# Shaping a minibinder for a SoxY domain

A phenylalanine sits on a helix at the binding site of this target, an Ig-like SoxY domain-containing protein from Gammaproteobacteria. Strands and loops make up most of the remaining site, and the binder is a 66-residue minibinder.

Target sequence: MNRRNFLKKSFLTAAVFATTASLLVIPKKTFAAWPKKSFDITDLGESIKSVYGHNDTTETTKVKLKAPDIAENGAIVPINIKTSLKNVESIMLFIENNPQPLSSGYNLTSKSVPSIGTRVKMGKTSNVIAAVKSDGKVYTASKEVKVTIGGCGG

Starting binder: MIFRRRIRGRLYRVEVDGNVAYIRYLNGTLVMEIIGNPEWTPPSDDPDERFGLSDLRFEPTDDDQQ

The predicted pose of the binder on its target:
């Protein structure tokens, strides 16, 4: 009878752990334990890849990005994002020329309207990039915001 | 920190944990999560300003606890 020596090690471990590991852990808080790595990334493409697992994006006019043409105070730049895209999973805001481009993120549910407003710091003139994940695909809109010398004091 | 906030006429439960905010109906149902990069968002002691709460919009429904 060899059930103790050979069977006890393998058949419970292989089936249960694989199932448990893939089902329970990942979706709990997409932001709460955001690795500091995502906020510390200095390259725009790598920042996007850190958030989504890829950086394949599609520009669309269905993402509406509102930002000033000229920010007179770079310490407080108002940004609004809304979209007509359906089934929006998240909205992310990137500032291309900030030392860390990832500025803020929003995870939505079916109870959220995909319309947000925020304030960001911009260190210098930069494209502001709104990234909207809809039906598993990432869509973008961008706008250049010019930061004046007086606006960099913040 | 957990508090209530009226957002566009309806009352929500808001939980702030560092640079993350969780917006819920009063019954606890999650509505939205918000995170800010603390280095590149304006500092504020007011979570309404930090997270743009007054700019948020949520679907009207008869079955949410308004």

Every structure here is predicted, and every verdict on binding is computed from those structures rather than measured.

At the start, the binder's fourth strand pairs with the target's backbone at Gly105, Asn107 and Thr109, close to the target's helical Phe31. The long binder loop that follows touches the target around Lys121 and again near Val113. Each trial makes one replacement in the working design, the best so far, and only a predicted improvement is carried forward.

## Trial 1

Q: Which is predicted to bind more tightly, the p.Glu39Asp variant or the working design?

A: Neither; they look equivalent. Binder position 39 lies in a loop and only grazes target Lys121 with either acid, so shortening the side chain has little to disturb.

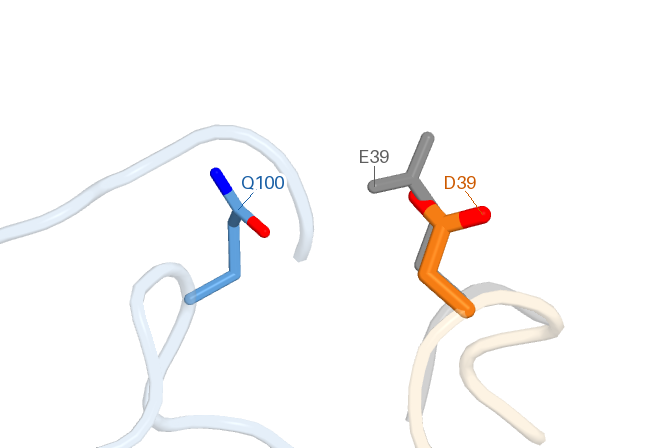
Close-up of p.Glu39Asp with target Gln100, showing the old side chain in gray, the new one in orange and the target in blue. These views use one predicted model apiece and draw its polar contacts as dashes; only those that persist from model to model count as bonds in the text.

## Trial 2

Q: Is p.Glu33Ser likely to strengthen binding?

A: No, it is probably neutral. On the binder's fourth strand, Glu33 hydrogen-bonds to target Thr30 and Asn107 and rests against Phe31. Serine keeps only the backbone pairing with Asn107, while binder Phe58 gains contact with target Ser112. The glutamate's side-chain contacts appear dispensable.

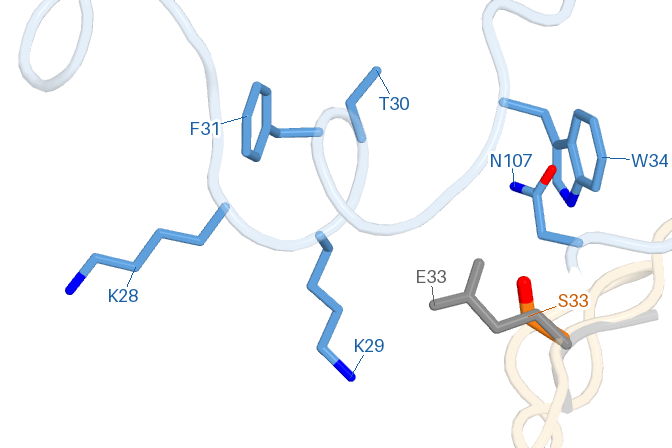
Close-up of p.Glu33Ser with target Thr30, Phe31 and Asn107.

## Trial 3

Q: Would you keep the p.Trp40Phe variant or drop it?

A: Drop it; predicted binding suffers. From the binder's loop, Trp40 lies against target Asn98, Pro99 and Lys121 and hydrogen-bonds to Gln100. Phenylalanine preserves the packing and the backbone pairing with Lys121, but loses the Gln100 bond and a bond from its backbone to target Ser103. Its smaller ring lacks tryptophan's NH donor, which may explain the decline.

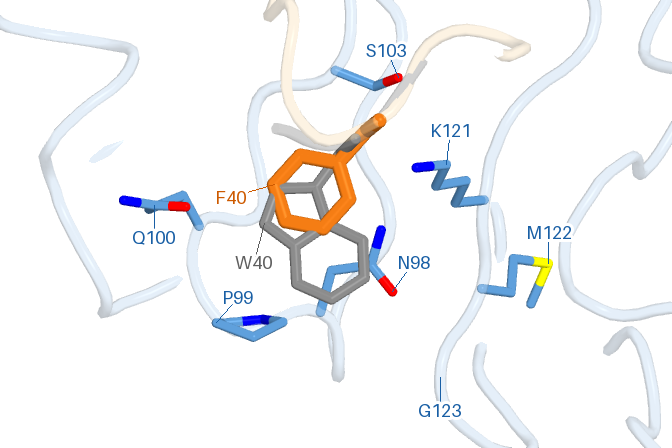
Close-up of p.Trp40Phe with target Asn98, Pro99, Gln100, Ser103 and Lys121.

## Trial 4

Q: Is p.Glu59Arg something I'd regret ordering, binding-wise?

A: Not really; predicted binding is unchanged. In this binder loop position, both residues pair with the backbone of target Lys111 and lean on Lys111 and Val113. Arginine adds a hydrogen bond to the backbone of target Ser110, while binder Ile35 loses touch with target Trp34. Charge seems to matter little here.

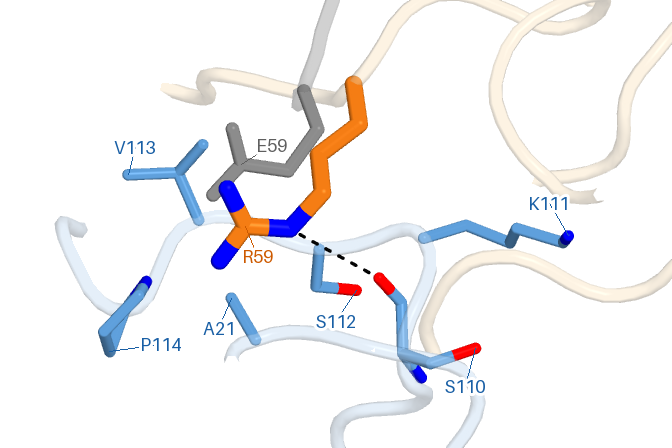
Close-up of p.Glu59Arg with target Ser110, Lys111 and Val113.

## Trial 5

Q: Compare the p.Gly36Lys variant with the working design: which is predicted to bind more tightly?

A: The variant, which becomes the working design. Gly36, on the binder's fourth strand, hardly reaches the target. Lysine lies along target Ser104 and hydrogen-bonds to Ser104, Tyr106 and Thr118. All of these carry hydroxyl groups, so a long side chain tipped with a donor plausibly suits them. Elsewhere, binder Pro42 gains contact with target Lys121, and binder Glu33 trades packing on target Asn107 for a bond to the Phe31 backbone.

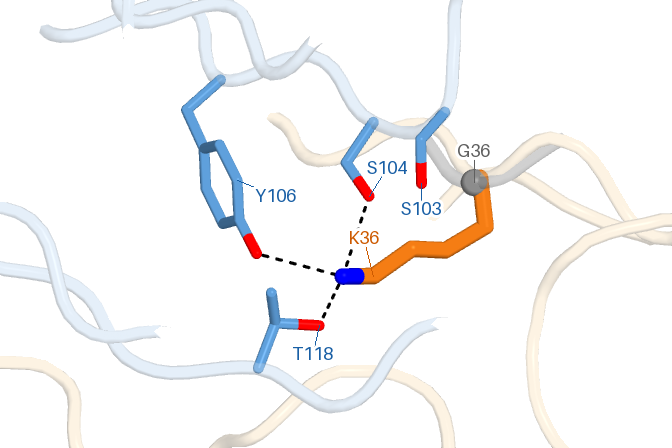
Close-up of p.Gly36Lys with target Ser104, Tyr106 and Thr118.

## Trial 6

Q: Is p.Glu39Arg likely to strengthen binding?

A: No, probably not in any noticeable way. The binder's glutamate only brushes target Lys121, whereas arginine forms a salt bridge with target Asp40. If that pair is exposed to water, it may earn too little to matter.

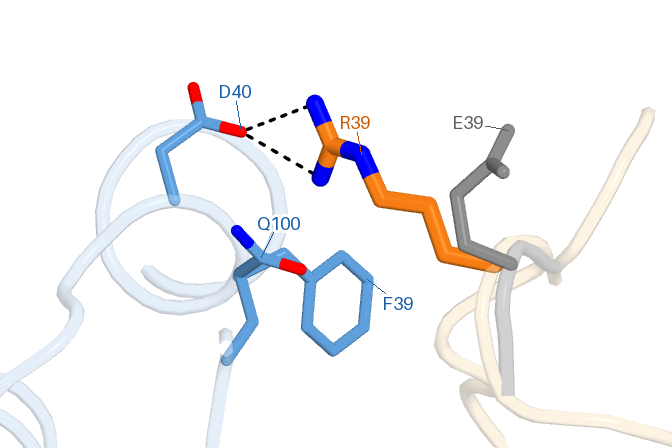
Close-up of p.Glu39Arg with target Phe39, Asp40 and Gln100.

## Trial 7

Q: Should the p.Pro42Met variant be kept or dropped?

A: Dropped; modelled binding weakens. The binder's loop residue Pro42 nestles against target Ile76, Arg119, Val120 and Lys121. Methionine holds on to Ile76 and Arg119 alone. Proline's compact ring probably fits this patch better, and its rigidity may steady the loop that also carries binder Trp40.

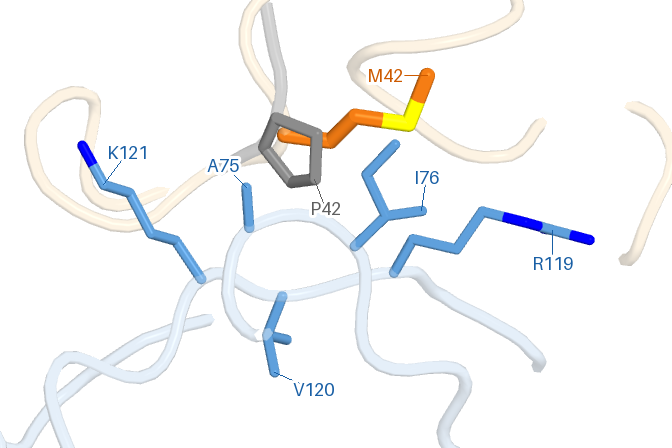
Close-up of p.Pro42Met with target Ile76, Arg119, Val120 and Lys121.

## Trial 8

Q: Would I regret ordering p.Glu33Gln?

A: Not really; computed binding stays level. Glutamine keeps the binder's backbone and side-chain bonds to target Asn107 but gives up the glutamate's contacts with Thr30 and Phe31. Binder Ile35 also slips off target Gly105. As with serine, the negative charge appears unnecessary.

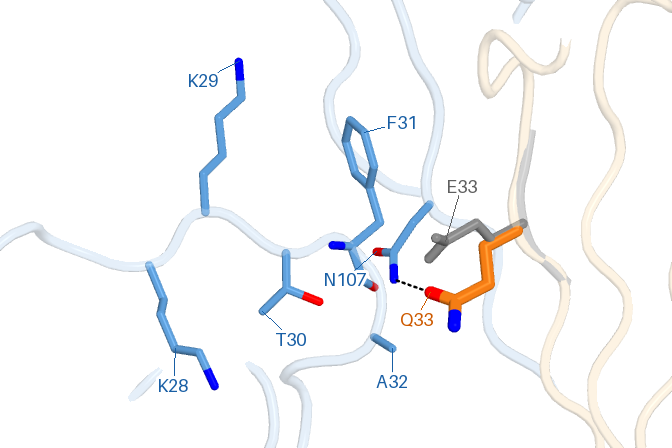
Close-up of p.Glu33Gln with target Thr30, Phe31 and Asn107.

## Trial 9

Q: Which should bind more tightly, the p.Glu33Leu variant or the working design?

A: Neither; the predictions are much alike. Leucine drops the binder's side-chain contacts with target Thr30, Phe31 and Asn107, leaving the backbone pairing with Asn107. Binder Asn37 gains a bond to the backbone of target Phe39, and binder Phe58 meets target Ser112. Even a nonpolar side chain is tolerated.

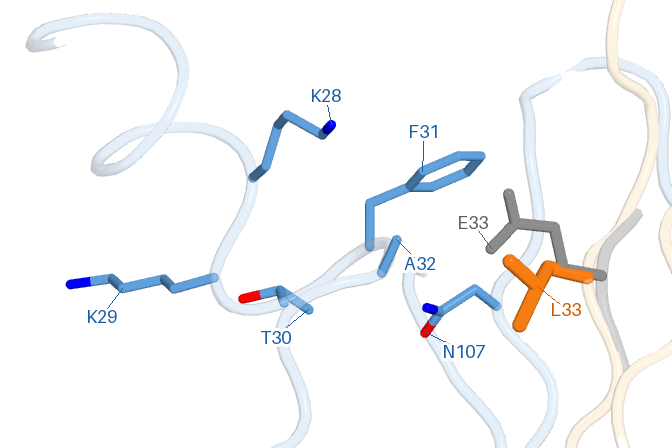
Close-up of p.Glu33Leu with target Thr30, Phe31 and Asn107.

## Trial 10

Q: Is p.Lys36Ser likely to strengthen binding?

A: No, it probably weakens it, so the binder keeps Lys36. Serine loses the hydrogen bonds to target Ser104, Tyr106 and Thr118 and, like the original glycine, scarcely meets the surface. A salt bridge from binder Asp55 to target Arg119 appears but does not make up the difference. Polarity without reach seems insufficient.

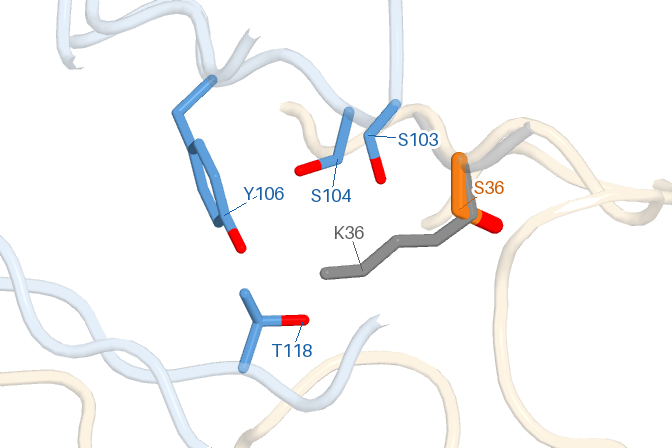
Close-up of p.Lys36Ser with target Ser104, Tyr106 and Thr118.

## Trial 11

Q: Would you keep the p.Val20Phe variant or drop it?

A: Either way, predicted binding doesn't shift, so valine stays. On the binder's third strand, Val20 only skims target Phe31. The larger phenylalanine packs against it, but this aromatic contact brings no evident benefit.

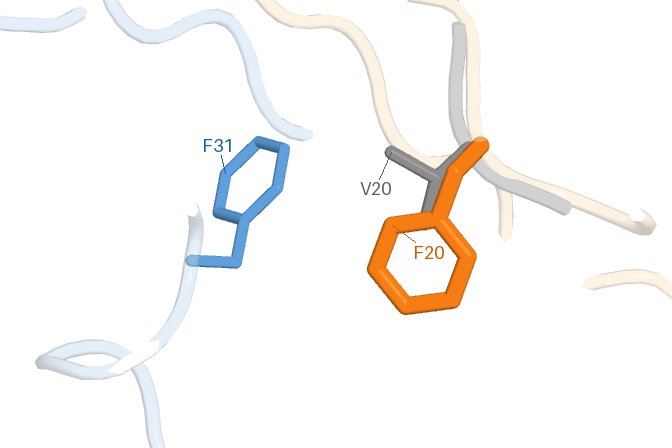
Close-up of p.Val20Phe with target Phe31.

## Trial 12

Q: Is p.Glu33Ile an order I'd come to regret?

A: Not really; modelled binding is about the same. Isoleucine retains the binder's packing on target Phe31 and backbone pairing with Asn107, without the glutamate's side-chain hydrogen bonds. Binder Asn37 gains a bond to the target's Phe39 backbone, while binder Ile35 leaves target Gly105. Branched side chains generally suit strands, yet this one offers no advantage.

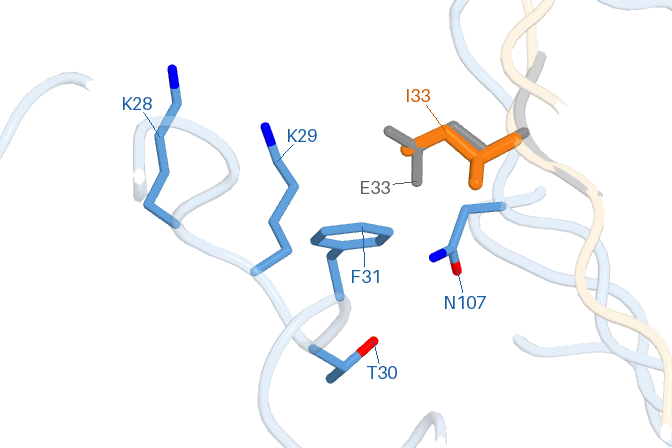
Close-up of p.Glu33Ile with target Thr30, Phe31 and Asn107.

## Trial 13

Q: Compare the p.Val31Leu variant with the working design: which is expected to bind more tightly?

A: The variant, and it is carried forward with binder Lys36. On the binder's fourth strand, valine and leucine make the same contacts: hydrogen bonds through the backbone to target Thr109 and Ser112, and packing on Lys111. The differences lie elsewhere, as binder Met32 now meets target Leu108 and binder Phe58 meets target Ser112. Leucine may seat the strand better, though the Phe58 contact also appears in neutral variants and is unlikely to be the whole explanation.

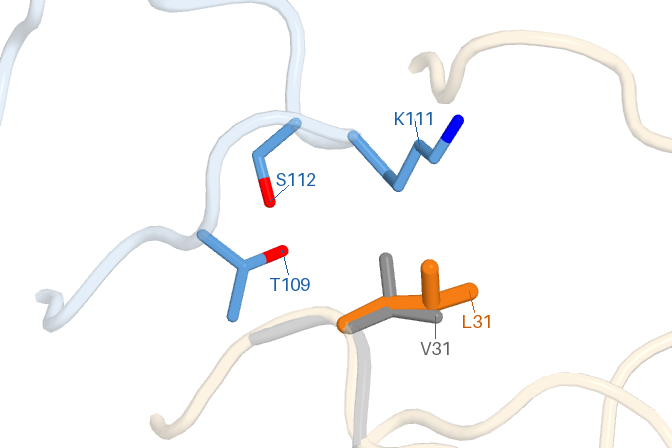
Close-up of p.Val31Leu with target Thr109, Lys111 and Ser112.

## Trial 14

Q: With binder Leu31 in place, is p.Glu39Arg likely to strengthen binding?

A: No, it is probably neutral again. Arginine exchanges the binder's faint contact with target Lys121 for a salt bridge to target Asp40 and a hydrogen bond to the backbone of target Phe39. Binder Glu33 loses its packing on target Thr30. Added polar contacts do not guarantee a better prediction.

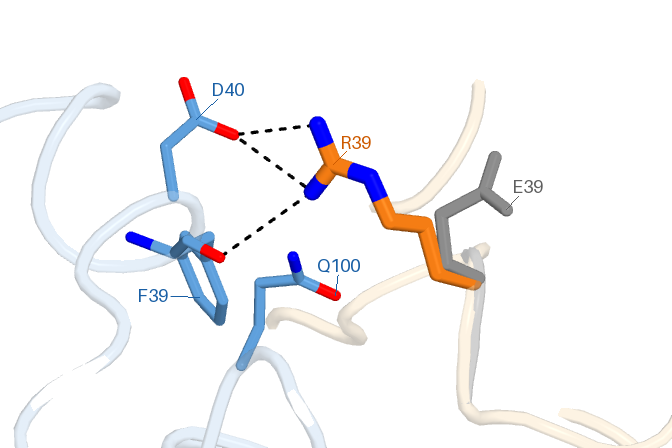
Close-up of p.Glu39Arg in the Leu31 design with target Phe39, Asp40 and Gln100.

## Trial 15

Q: Would you keep or drop the p.Glu33Pro variant?

A: Drop it; binding is predicted to suffer. Proline touches target Phe31 and Asn107 and retains a backbone bond to Asn107, but loses the Thr30 contact and the side-chain bond. Its neighbors shift too: binder Met32 moves from target Leu108 to Tyr106, and binder Ile35 leaves target Phe31. Since other residues shed the glutamate's contacts harmlessly, the likely cause is that proline, with its constrained backbone and missing NH, distorts the strand.

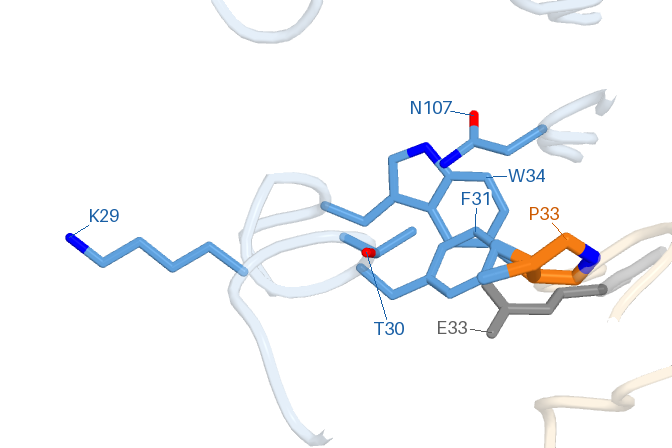
Close-up of p.Glu33Pro with target Thr30, Phe31 and Asn107.

## Trial 16

Q: Is p.Arg57Glu something I'd regret ordering, binding-wise?

A: Not really; no change in binding is expected. Either residue in this binder loop pairs with the backbone of target Val113 and rests against it. Neither interaction needs a particular charge, which is probably why the reversal is tolerated.

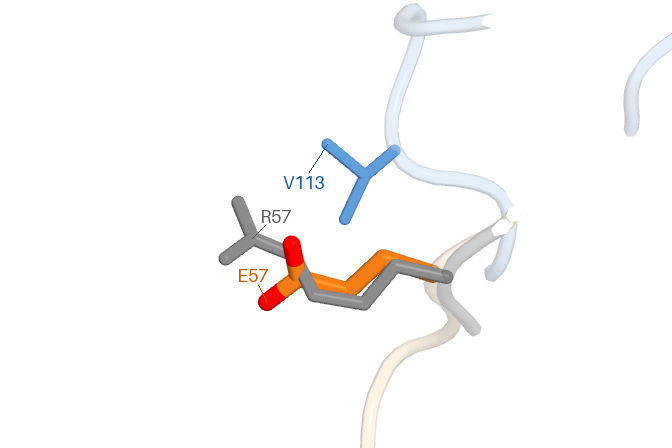
Close-up of p.Arg57Glu with target Val113.

## Trial 17

Q: Which is modelled to bind more tightly, the p.Leu30Ile variant or the working design?

A: Neither; they come out about even. In the loop before the binder's fourth strand, Leu30 just brushes target Thr109, while isoleucine packs on target Phe31. Meanwhile, binder Ile35 loses target Phe31 and Gly105, and binder Glu33 loses target Thr30. The gain and losses may cancel.

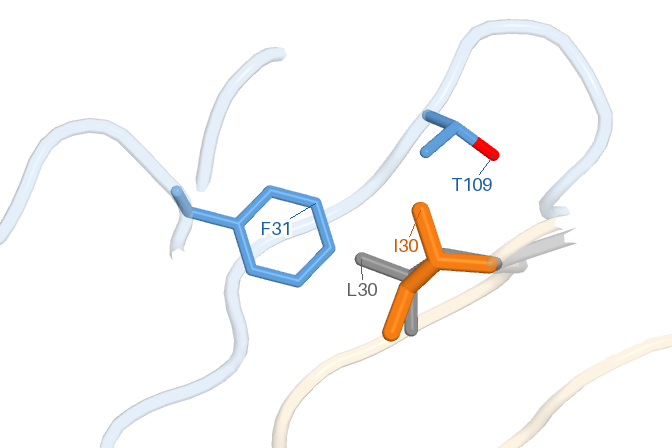
Close-up of p.Leu30Ile with target Phe31 and Thr109.

## Trial 18

Q: Is p.Gly28Tyr likely to strengthen binding?

A: No, it is predicted to weaken it greatly. Neither residue at this binder loop position contacts the target consistently. The backbone of binder Leu30 gains a bond to target Thr109, while binder Glu33 loses target Thr30 and binder Pro42 loses target Lys121. These shifts hardly explain so large a fall. Glycine can adopt backbone angles that are difficult for other residues, so the loop may need it to position the fourth strand.

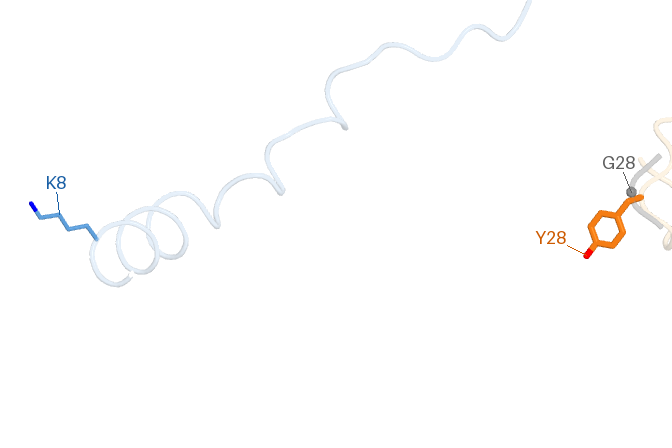
Close-up of p.Gly28Tyr with target Lys8.

## Trial 19

Q: With binder Leu31 in place, would you keep the p.Glu33Gln variant or drop it?

A: Either way, predicted binding doesn't move, and glutamate stays. Glutamine preserves the binder's bonds to target Asn107 and its packing on Phe31, but loses Thr30. Binder Ile35 also loses its packing on target Phe31 and Gly105. Once more, the charge at binder position 33 seems unimportant.

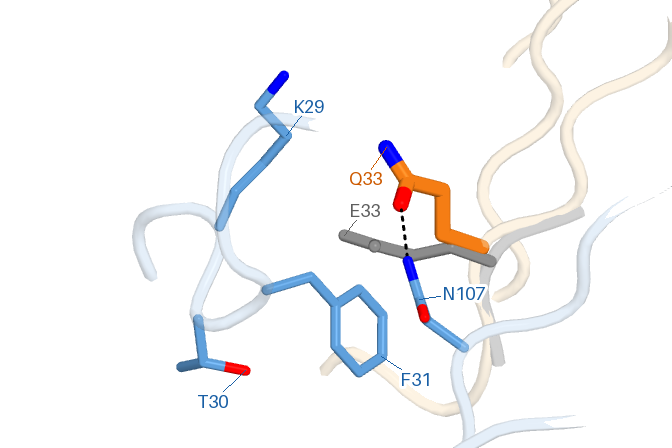
Close-up of p.Glu33Gln in the Leu31 design with target Thr30, Phe31 and Asn107.

## The final design and what the target wants

The best design overall is the starting binder with p.Val31Leu + p.Gly36Lys. It is predicted to bind far better than the start, and its interface is modelled with confidence.

Final binder: MIFRRRIRGRLYRVEVDGNVAYIRYLNGTLLMEIIKNPEWTPPSDDPDERFGLSDLRFEPTDDDQQ

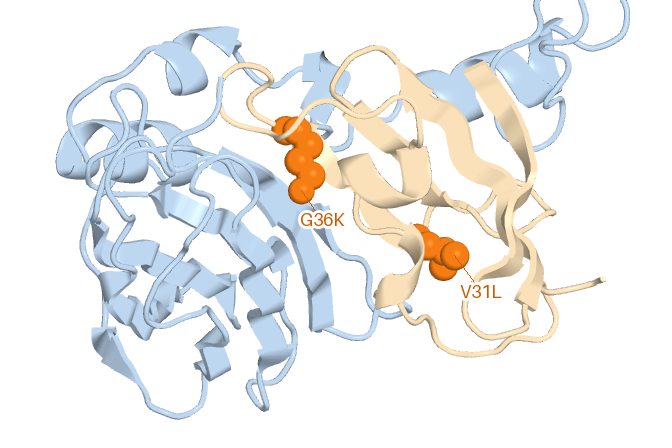
The final complex, with the target in pale blue, the binder in pale orange and the side chains that differ from the start as orange spheres.

The predictions favor a binder whose backbone pairs with the target's: binder residues 31, 33, 35 and 37 with target Thr109, Asn107, Gly105 and Ser103, and binder residues 57 and 59 with target Val113 and Lys111. Binder Met32, Ile34 and Ile35 add nonpolar packing, though no trial replaces them.

Among the side chains tried, the predictions prefer leucine at binder position 31, beside target Lys111, and the long donor lysine at 36, reaching target Ser104, Tyr106 and Thr118. They favor tryptophan at binder position 40, which both packs and bonds to target Gln100, and compact proline at 42, against target Ile76 and Arg119 through Lys121.

Binder positions 39, 57 and 59 accept either charge, 33 accepts varied side chains, and extra packing on target Phe31 from binder position 20 or 30 brings no predicted gain. The predictions disfavor glycine or serine at binder position 36, phenylalanine at 40, methionine at 42, proline within the paired strand at 33 and, most strongly, tyrosine in place of the binder's Gly28.